Interviewer: How does a helical minibinder grip a row of beta strands where greasy, aromatic and charged side chains lie side by side? That is the problem posed by this PH domain-containing protein from Bacillaceae.

The target is: MLISHPYIKVNRKIMNNEQHLIEIEENLVLYKDKVISASDYFHLQDVLDMSFKSISGDSGFLYLHTNRGVFSFHTKTNPVEFIHFYHHLKEKR

The starting binder is: MSEEEEREIEEIREMLAERVPLSKDDLEWLVEMARKALRWNPDLVFSFLQQFASDQAYAYGEDTSALEEVIREMEERIRRRRRQ

A model of the two together, with the target as the first chain:
């Protein structure tokens, strides 16, 4: 494990015919050869870019552009260091 | 990129600028992300735009039906052109 960053995962639950949104904190984890979230496993070679769009203050969305599509991760803190580690790994290739 | 791809990126920029209340920096960021998606896999452009709209709706907790309508119209227009 090189670095991890917490993100908010939203689960939709239906209780008594009503929709409820449940927020759960998970971690996005960078390894030398992969990126792992609570729901997905990405080989590093399949992650083409990683960027962050701020919403308010340090909070915003981290976007992974992959060969399987675009995945977003809601973060409450700016993942600038996580992204820097990712780019560092891609540069040495 | 081809002339057609550059034209599509400019169309996306214009539609976003006209119909979505974005700062200049946000608009340029979205256009750059769409450009990257287009170079890699054109179908990712719409996946990205829809994901971004969904994230904006969640983050602000507001009715985003108008924003989603604009994105859907852009998607239909561009996909229709490509099917010809």
């Amino acid at each position: 494990m090189l670095i991890s960053h917490p993100y908010i995962k939203v689960n939709r639950k239906i209780m008594n015919n009503e929709q409820h949104l449940i927020e759960i904190e998970e971690n996005l984890v960078l390894y030398k050869d992969k990126v792992i979230s609570a729901s997905d496993y990405f080989h590093l070679q399949d992650v083409l870019d990683m960027s962050f769009k701020s919403i308010s203050g340090d909070s915003g969305f981290l976007y992974l552009h992959t060969n399987r599509g675009v995945f977003s991760f809601h973060t409450k803190t700016n993942p600038v260091e996580f992204i820097h580690f990712y780019h560092h790994l891609k540069e040495k290739r | 990129m081809s002339e057609e791809e550059e034209r599509e990126i400019e169309e996306i920029r214009e539609m976003l600028a006209e119909r979505v209340p974005l700062s200049k920096d946000d608009l340029e960021w979205l256009v750059e992300m769409a450009r990257k998606a287009l170079r890699w896999n054109p179908d990712l452009v719409f996946s990205f735009l829809q994901q971004f709209a969904s994230d904006q709706a969640y983050a602000y907790g507001e009715d985003t039906s108008a924003l989603e309508e604009v994105i859907r119209e852009m998607e239909e227009r561009i996909r229709r052109r490509r099917r010809q």

Designer: It has to cover the greasy parts while giving polar groups partners. Every structure and binding effect here comes from a computational model, not from measurement. Replacements are always in the binder, and each step is compared with the incumbent, the best design so far.

Interviewer: Take M33I with Q56M. M33, in helix 2, grazes target S51 and H65; Q56, in helix 3, brushes target I55.

Designer: The pair is predicted to strengthen binding and becomes the incumbent. I33 stays peripheral, while M56 rests against target I55 and F61. Methionine plausibly suits that hydrophobic patch, though neither replacement is isolated.

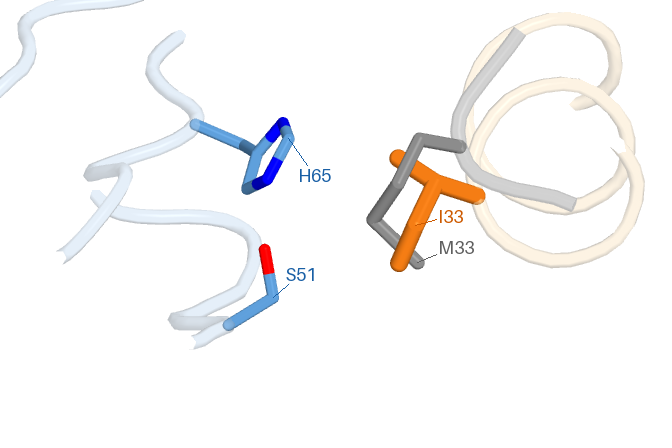
M33I beside target S51 and H65, with the old side chain gray, the new one orange and target residues blue. These views use one predicted model apiece and draw its polar contacts as dashes; the text counts only contacts that most of the models share.

Interviewer: What about K36R and W40Y? K36 forms a salt bridge with target D49, and W40 lies against target L48 and D49.

Designer: The modelled interface improves greatly, and both are kept. R36 retains the bridge and hydrogen-bonds to the target M50 backbone; Y40 still covers target L48 and bonds to its backbone. Both probably satisfy exposed polar groups along the strand.

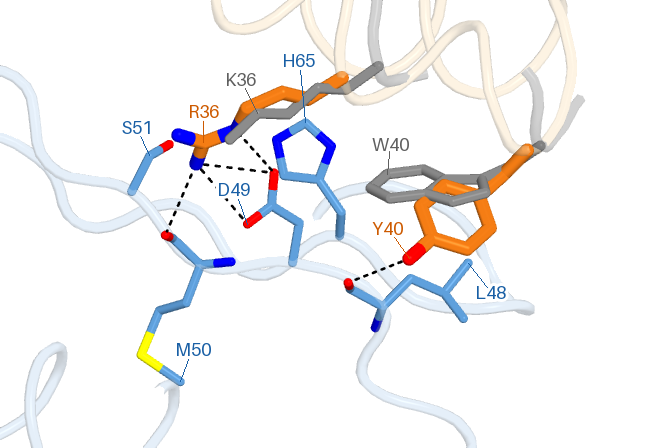
K36R and W40Y near target L48, D49 and M50.

Interviewer: Next come L30G, A59V and R72E. Only A59 has a steady partner, target F61.

Designer: This is far inferior by the score, and no reliable bound arrangement emerges. Glycine may undermine helix 2, but the blame cannot be assigned.

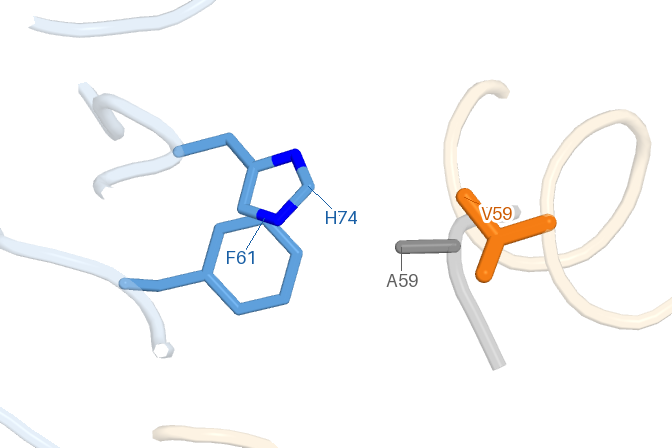
A59V with target F61 and H74.

Interviewer: And F52Y with R81E? Binder F52 skims target K53 and Y63, while R81 has no lasting contact.

Designer: The score is essentially unchanged, so the incumbent stays. Y52 skims the same residues and E81 remains unengaged, so the interface probably registers little difference.

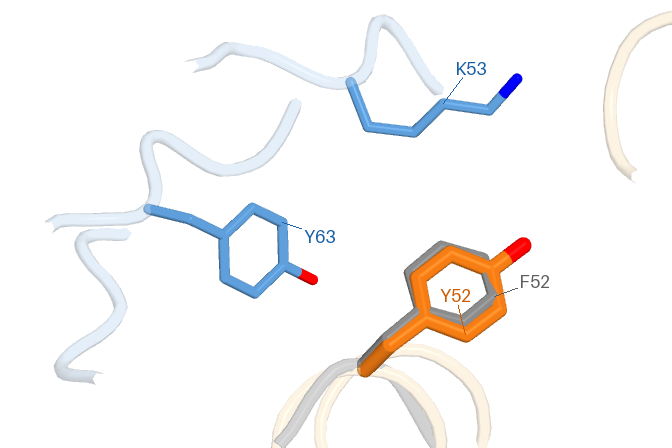
F52Y near target K53 and Y63.

Interviewer: Consider F48Y and Y60I. F48 nestles against target Y63, H65 and V70; Y60 covers target I55.

Designer: They are predicted to destabilize the complex substantially. Y48 keeps those partners, but I60 hardly reaches target I55, and R36 loses its backbone bond. A hydroxyl in a snug site or the smaller side chain at 60 could be responsible.

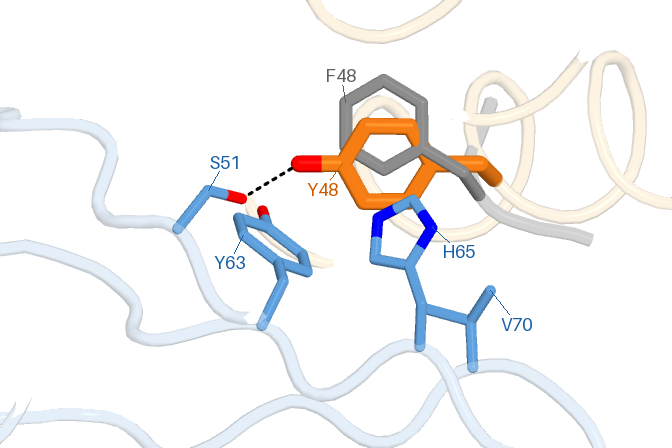
F48Y among target Y63, H65 and V70.

Interviewer: How about D55E and M56W? D55 lies against target F61 and Y63 and hydrogen-bonds to target Y63 and S72. M56 meets target I55 and F61.

Designer: Predicted binding weakens sharply. E55 loses the bond to target Y63, and W56 finds no steady partner. Both may be too large for the local geometry.

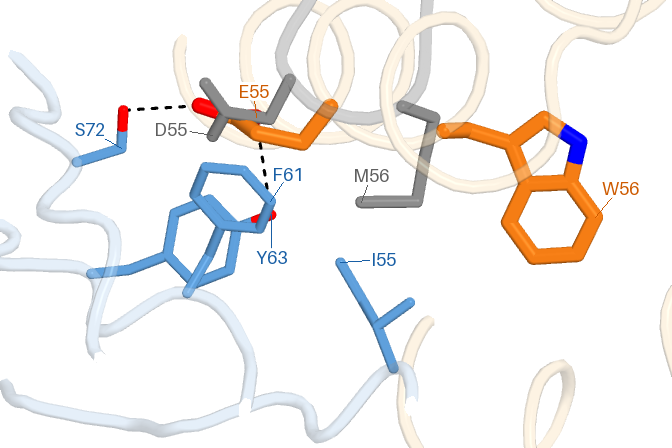
D55E and M56W beside target I55, F61, Y63 and S72.

Interviewer: Then F48T and Q51N. F48 has its aromatic neighborhood, while Q51 touches target Y63 and V70 and hydrogen-bonds to target S72.

Designer: The modelled interface deteriorates badly. T48 retains only target V70, and N51 bonds to that valine's backbone instead of the serine. Shorter side chains seem to leave the center underfilled.

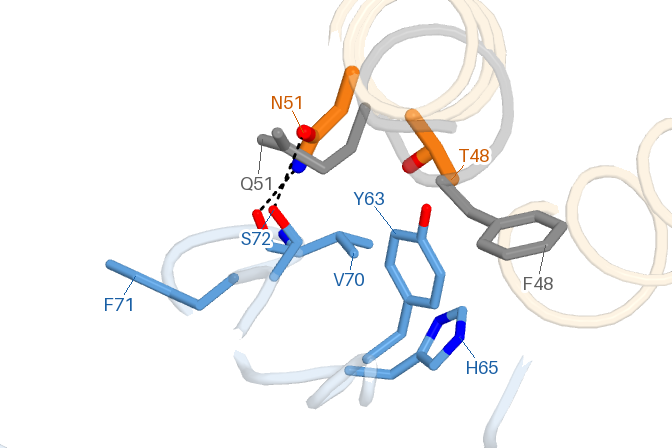
F48T and Q51N facing target Y63, H65, V70 and S72.

Interviewer: What of I33T and L44V? I33 now sits against target S51, and L44 spans target H65, G69 and V70.

Designer: These are predicted to diminish binding greatly. T33 makes only glancing contact, and V44 keeps just target H65. Valine probably lacks the reach, and both newcomers are beta-branched, which helices tend to disfavor.

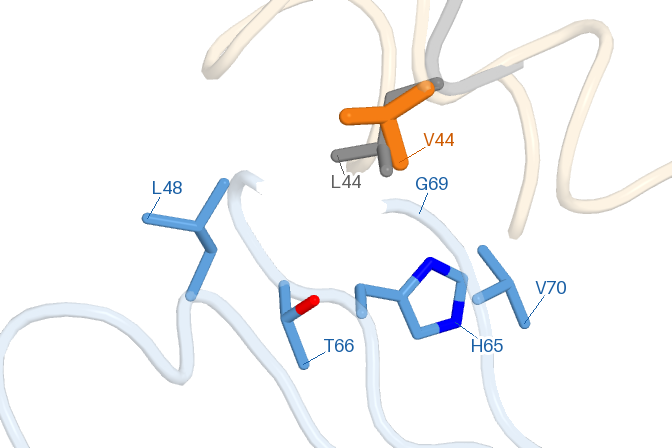
L44V near target H65, G69 and V70.

Interviewer: Suppose I33T comes with Q51D, replacing the residues that meet target S51 and S72, respectively.

Designer: That design scores far below the incumbent. D51 merely brushes its neighbors and loses the bond to target S72, perhaps because it is short and charged. With T33 again present, its share is uncertain.

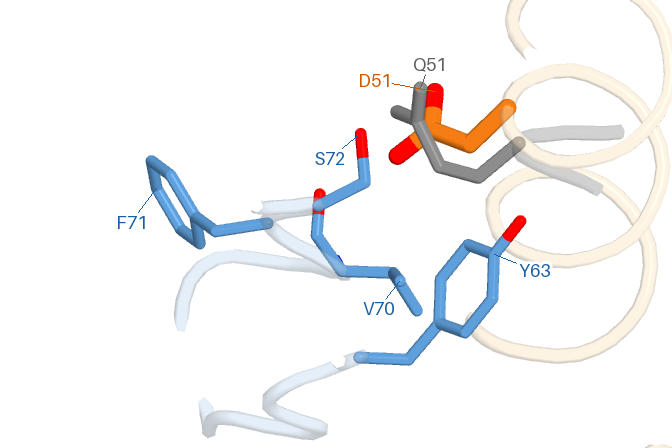
Q51D beside target Y63, V70 and S72.

Interviewer: Now F48A and Y58D. F48 contacts target Y63, H65 and V70, and Y58 leans on target V10.

Designer: A large loss of stability is predicted for the complex. A48 touches only target V70, and D58 has no steady contact. Removing both rings probably sacrifices buried surface.

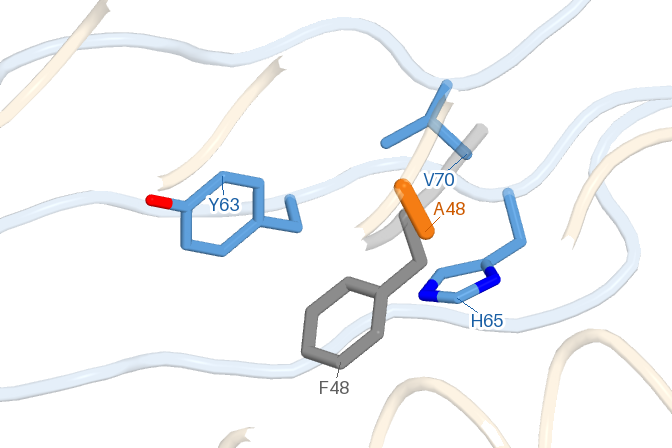
F48A opposite target Y63, H65 and V70.

Interviewer: And R36H with Y58T? R36 holds target D49 and the M50 backbone; Y58 meets target V10.

Designer: They are predicted to weaken binding markedly. H36 only grazes target D49, and T58 disengages. Histidine, shorter and mostly neutral, is probably a poor partner for that carboxylate.

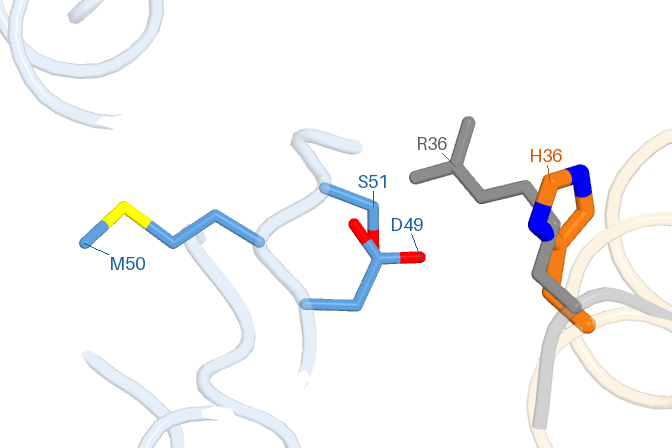
R36H near target D49 and M50.

Interviewer: What happens with R36L and M56L, at the salt bridge to target D49 and the contact with target I55 and F61?

Designer: The result is much inferior by the score. L36 rests against target D49 and H65 but offers neither charge nor a side-chain hydrogen bond. L56 scarcely reaches target I55, suggesting that shape matters as well as greasiness.

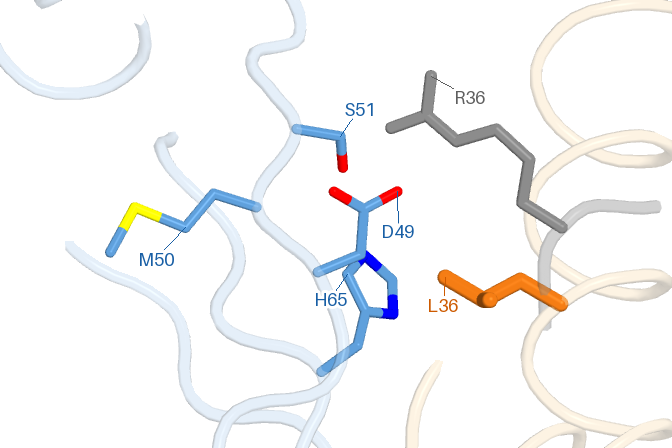
R36L beside target D49, M50 and H65.

Interviewer: Take L44Y, M56V and Y60T. L44 covers target H65, G69 and V70; M56 and Y60 share target I55.

Designer: Modelled binding falls steeply. Y44 shifts to target N67, R68 and G69, bonding to the N67 backbone, while V56 and T60 largely let go. The new bond apparently cannot repay the lost packing, including both backbone bonds from R36 and Y40.

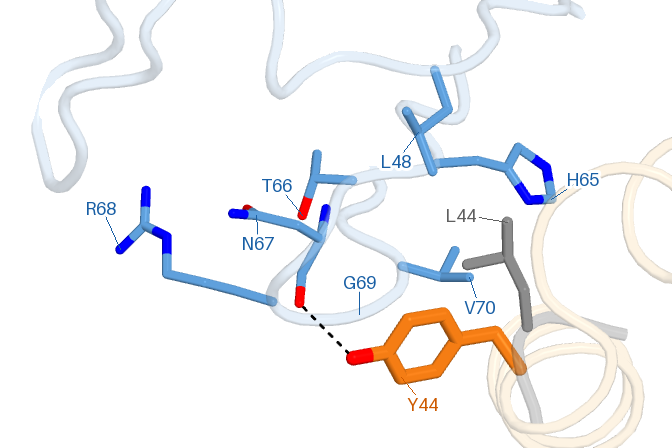
L44Y near target H65, N67, R68 and G69.

Interviewer: Next are L30G, Y60Q and M74K. Of these, only Y60 steadily touches the target, at I55.

Designer: The predicted complex is far less stable. None of the new residues makes lasting contact. Losing the ring may matter, and changes at 30 and 74 could disturb the binder's own fold.

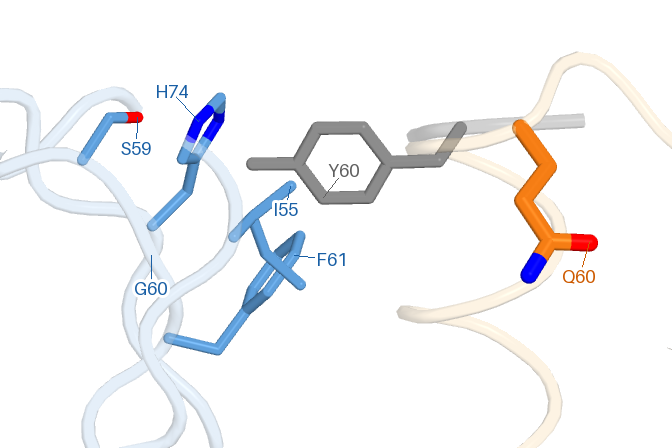
Y60Q near target I55 and F61.

Interviewer: How about N41S, F52Y and A59V? N41 is an unengaged loop residue, binder F52 skims target K53 and Y63, and A59 touches target F61.

Designer: Together they are predicted to boost binding, giving a new incumbent. Y52 settles against target Y63, and V59 reaches both target F61 and H74, although M56 loses target F61. S41 stays unengaged. Fuller packing may explain it, but F52Y was in a neutral pair earlier and A59V in a much poorer trio, so neither earns sole credit.

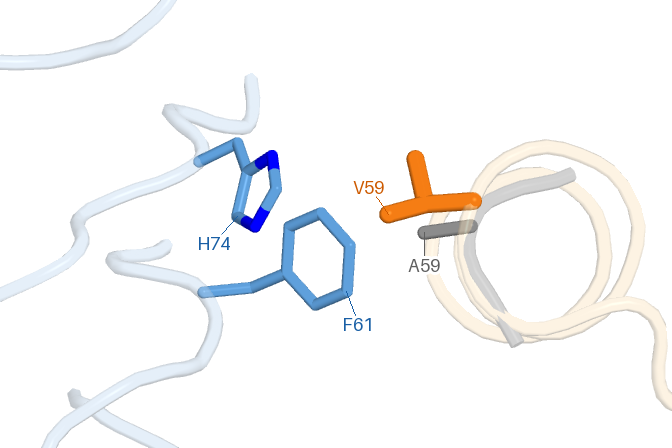
A59V beside target F61 and H74.

Interviewer: Consider W29I, I33N and S47I. W29 lies across target F52, K53 and Y63, I33 grazes target S51 and H65, and S47 bonds to the target V70 backbone.

Designer: The score drops far below the incumbent's, with no dependable docking. Losing a broad ring and a hydroxyl could matter, but no contacts are available to confirm that.

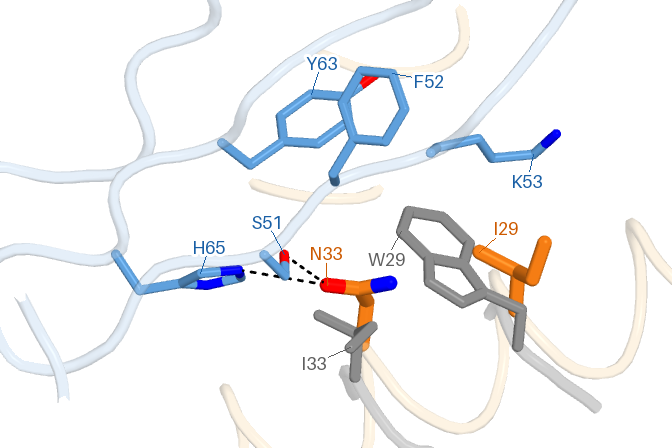
W29I and I33N with target S51, K53, Y63 and H65.

Interviewer: And Q51T with Y52D? Both old residues touch target Y63, and Q51 also bonds to target S72.

Designer: The modelled interface deteriorates severely, and the binder's placement becomes uncertain. Threonine may be too short, and aspartate would put another charge near binder D55, though these are only guesses.

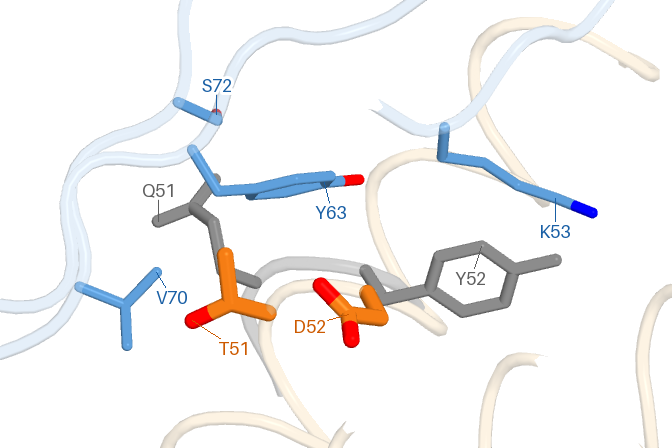
Q51T and Y52D with target Y63, V70 and S72.

Interviewer: What about D25Y and L44W? D25 brushes target K53, while L44 meets target H65, G69 and V70.

Designer: They are predicted to diminish binding considerably. Y25 has no steady partner, and W44 moves to target L48 and N67. The backbone bonds from R36, Y40 and S47 disappear, suggesting that the bulky ring shifts the binder.

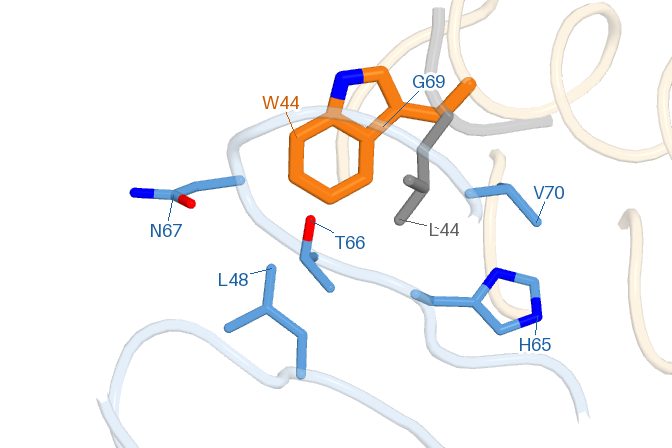
L44W near target L48, H65, N67 and V70.

Interviewer: Which design stands best overall?

Designer: The one carrying M33I, K36R, W40Y, N41S, F52Y, Q56M and A59V. It is far superior to the start by the score, with a confidently predicted interface.

Its sequence is: MSEEEEREIEEIREMLAERVPLSKDDLEWLVEIARRALRYSPDLVFSFLQQYASDMAYVYGEDTSALEEVIREMEERIRRRRRQ

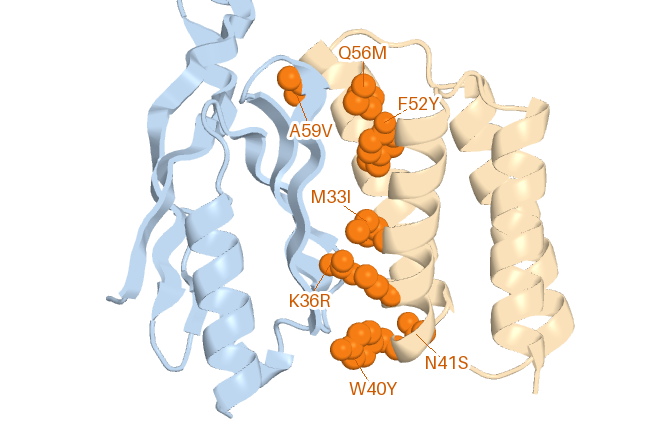
The final complex, with the target pale blue, the binder pale orange and side chains that differ from the start as orange spheres.

Interviewer: So what does this target want?

Designer: From helix 2, the predictions favor a long, positive R36 for target D49 and the M50 backbone, and a hydrogen-bonding Y40 at target L48. W29 supplies a broad ring, and D26 pairs with target K53.

From helix 3, they favor a medium-sized hydrophobic L44 and an aromatic F48 around target H65 and V70, with Y52 against target Y63. S47, Q51 and D55 provide hydrogen bonds of the right reach to the target's V70 backbone, S72 and Y63. M56, V59 and Y60 cover the patch around target I55 and F61.

Replacements came in groups, so individual verdicts are tentative. Still, the predictions argue against glycine at 30, losing the charge at 36, shrinking or enlarging 44, shortening 51, and removing the rings at 48, 58 or 60.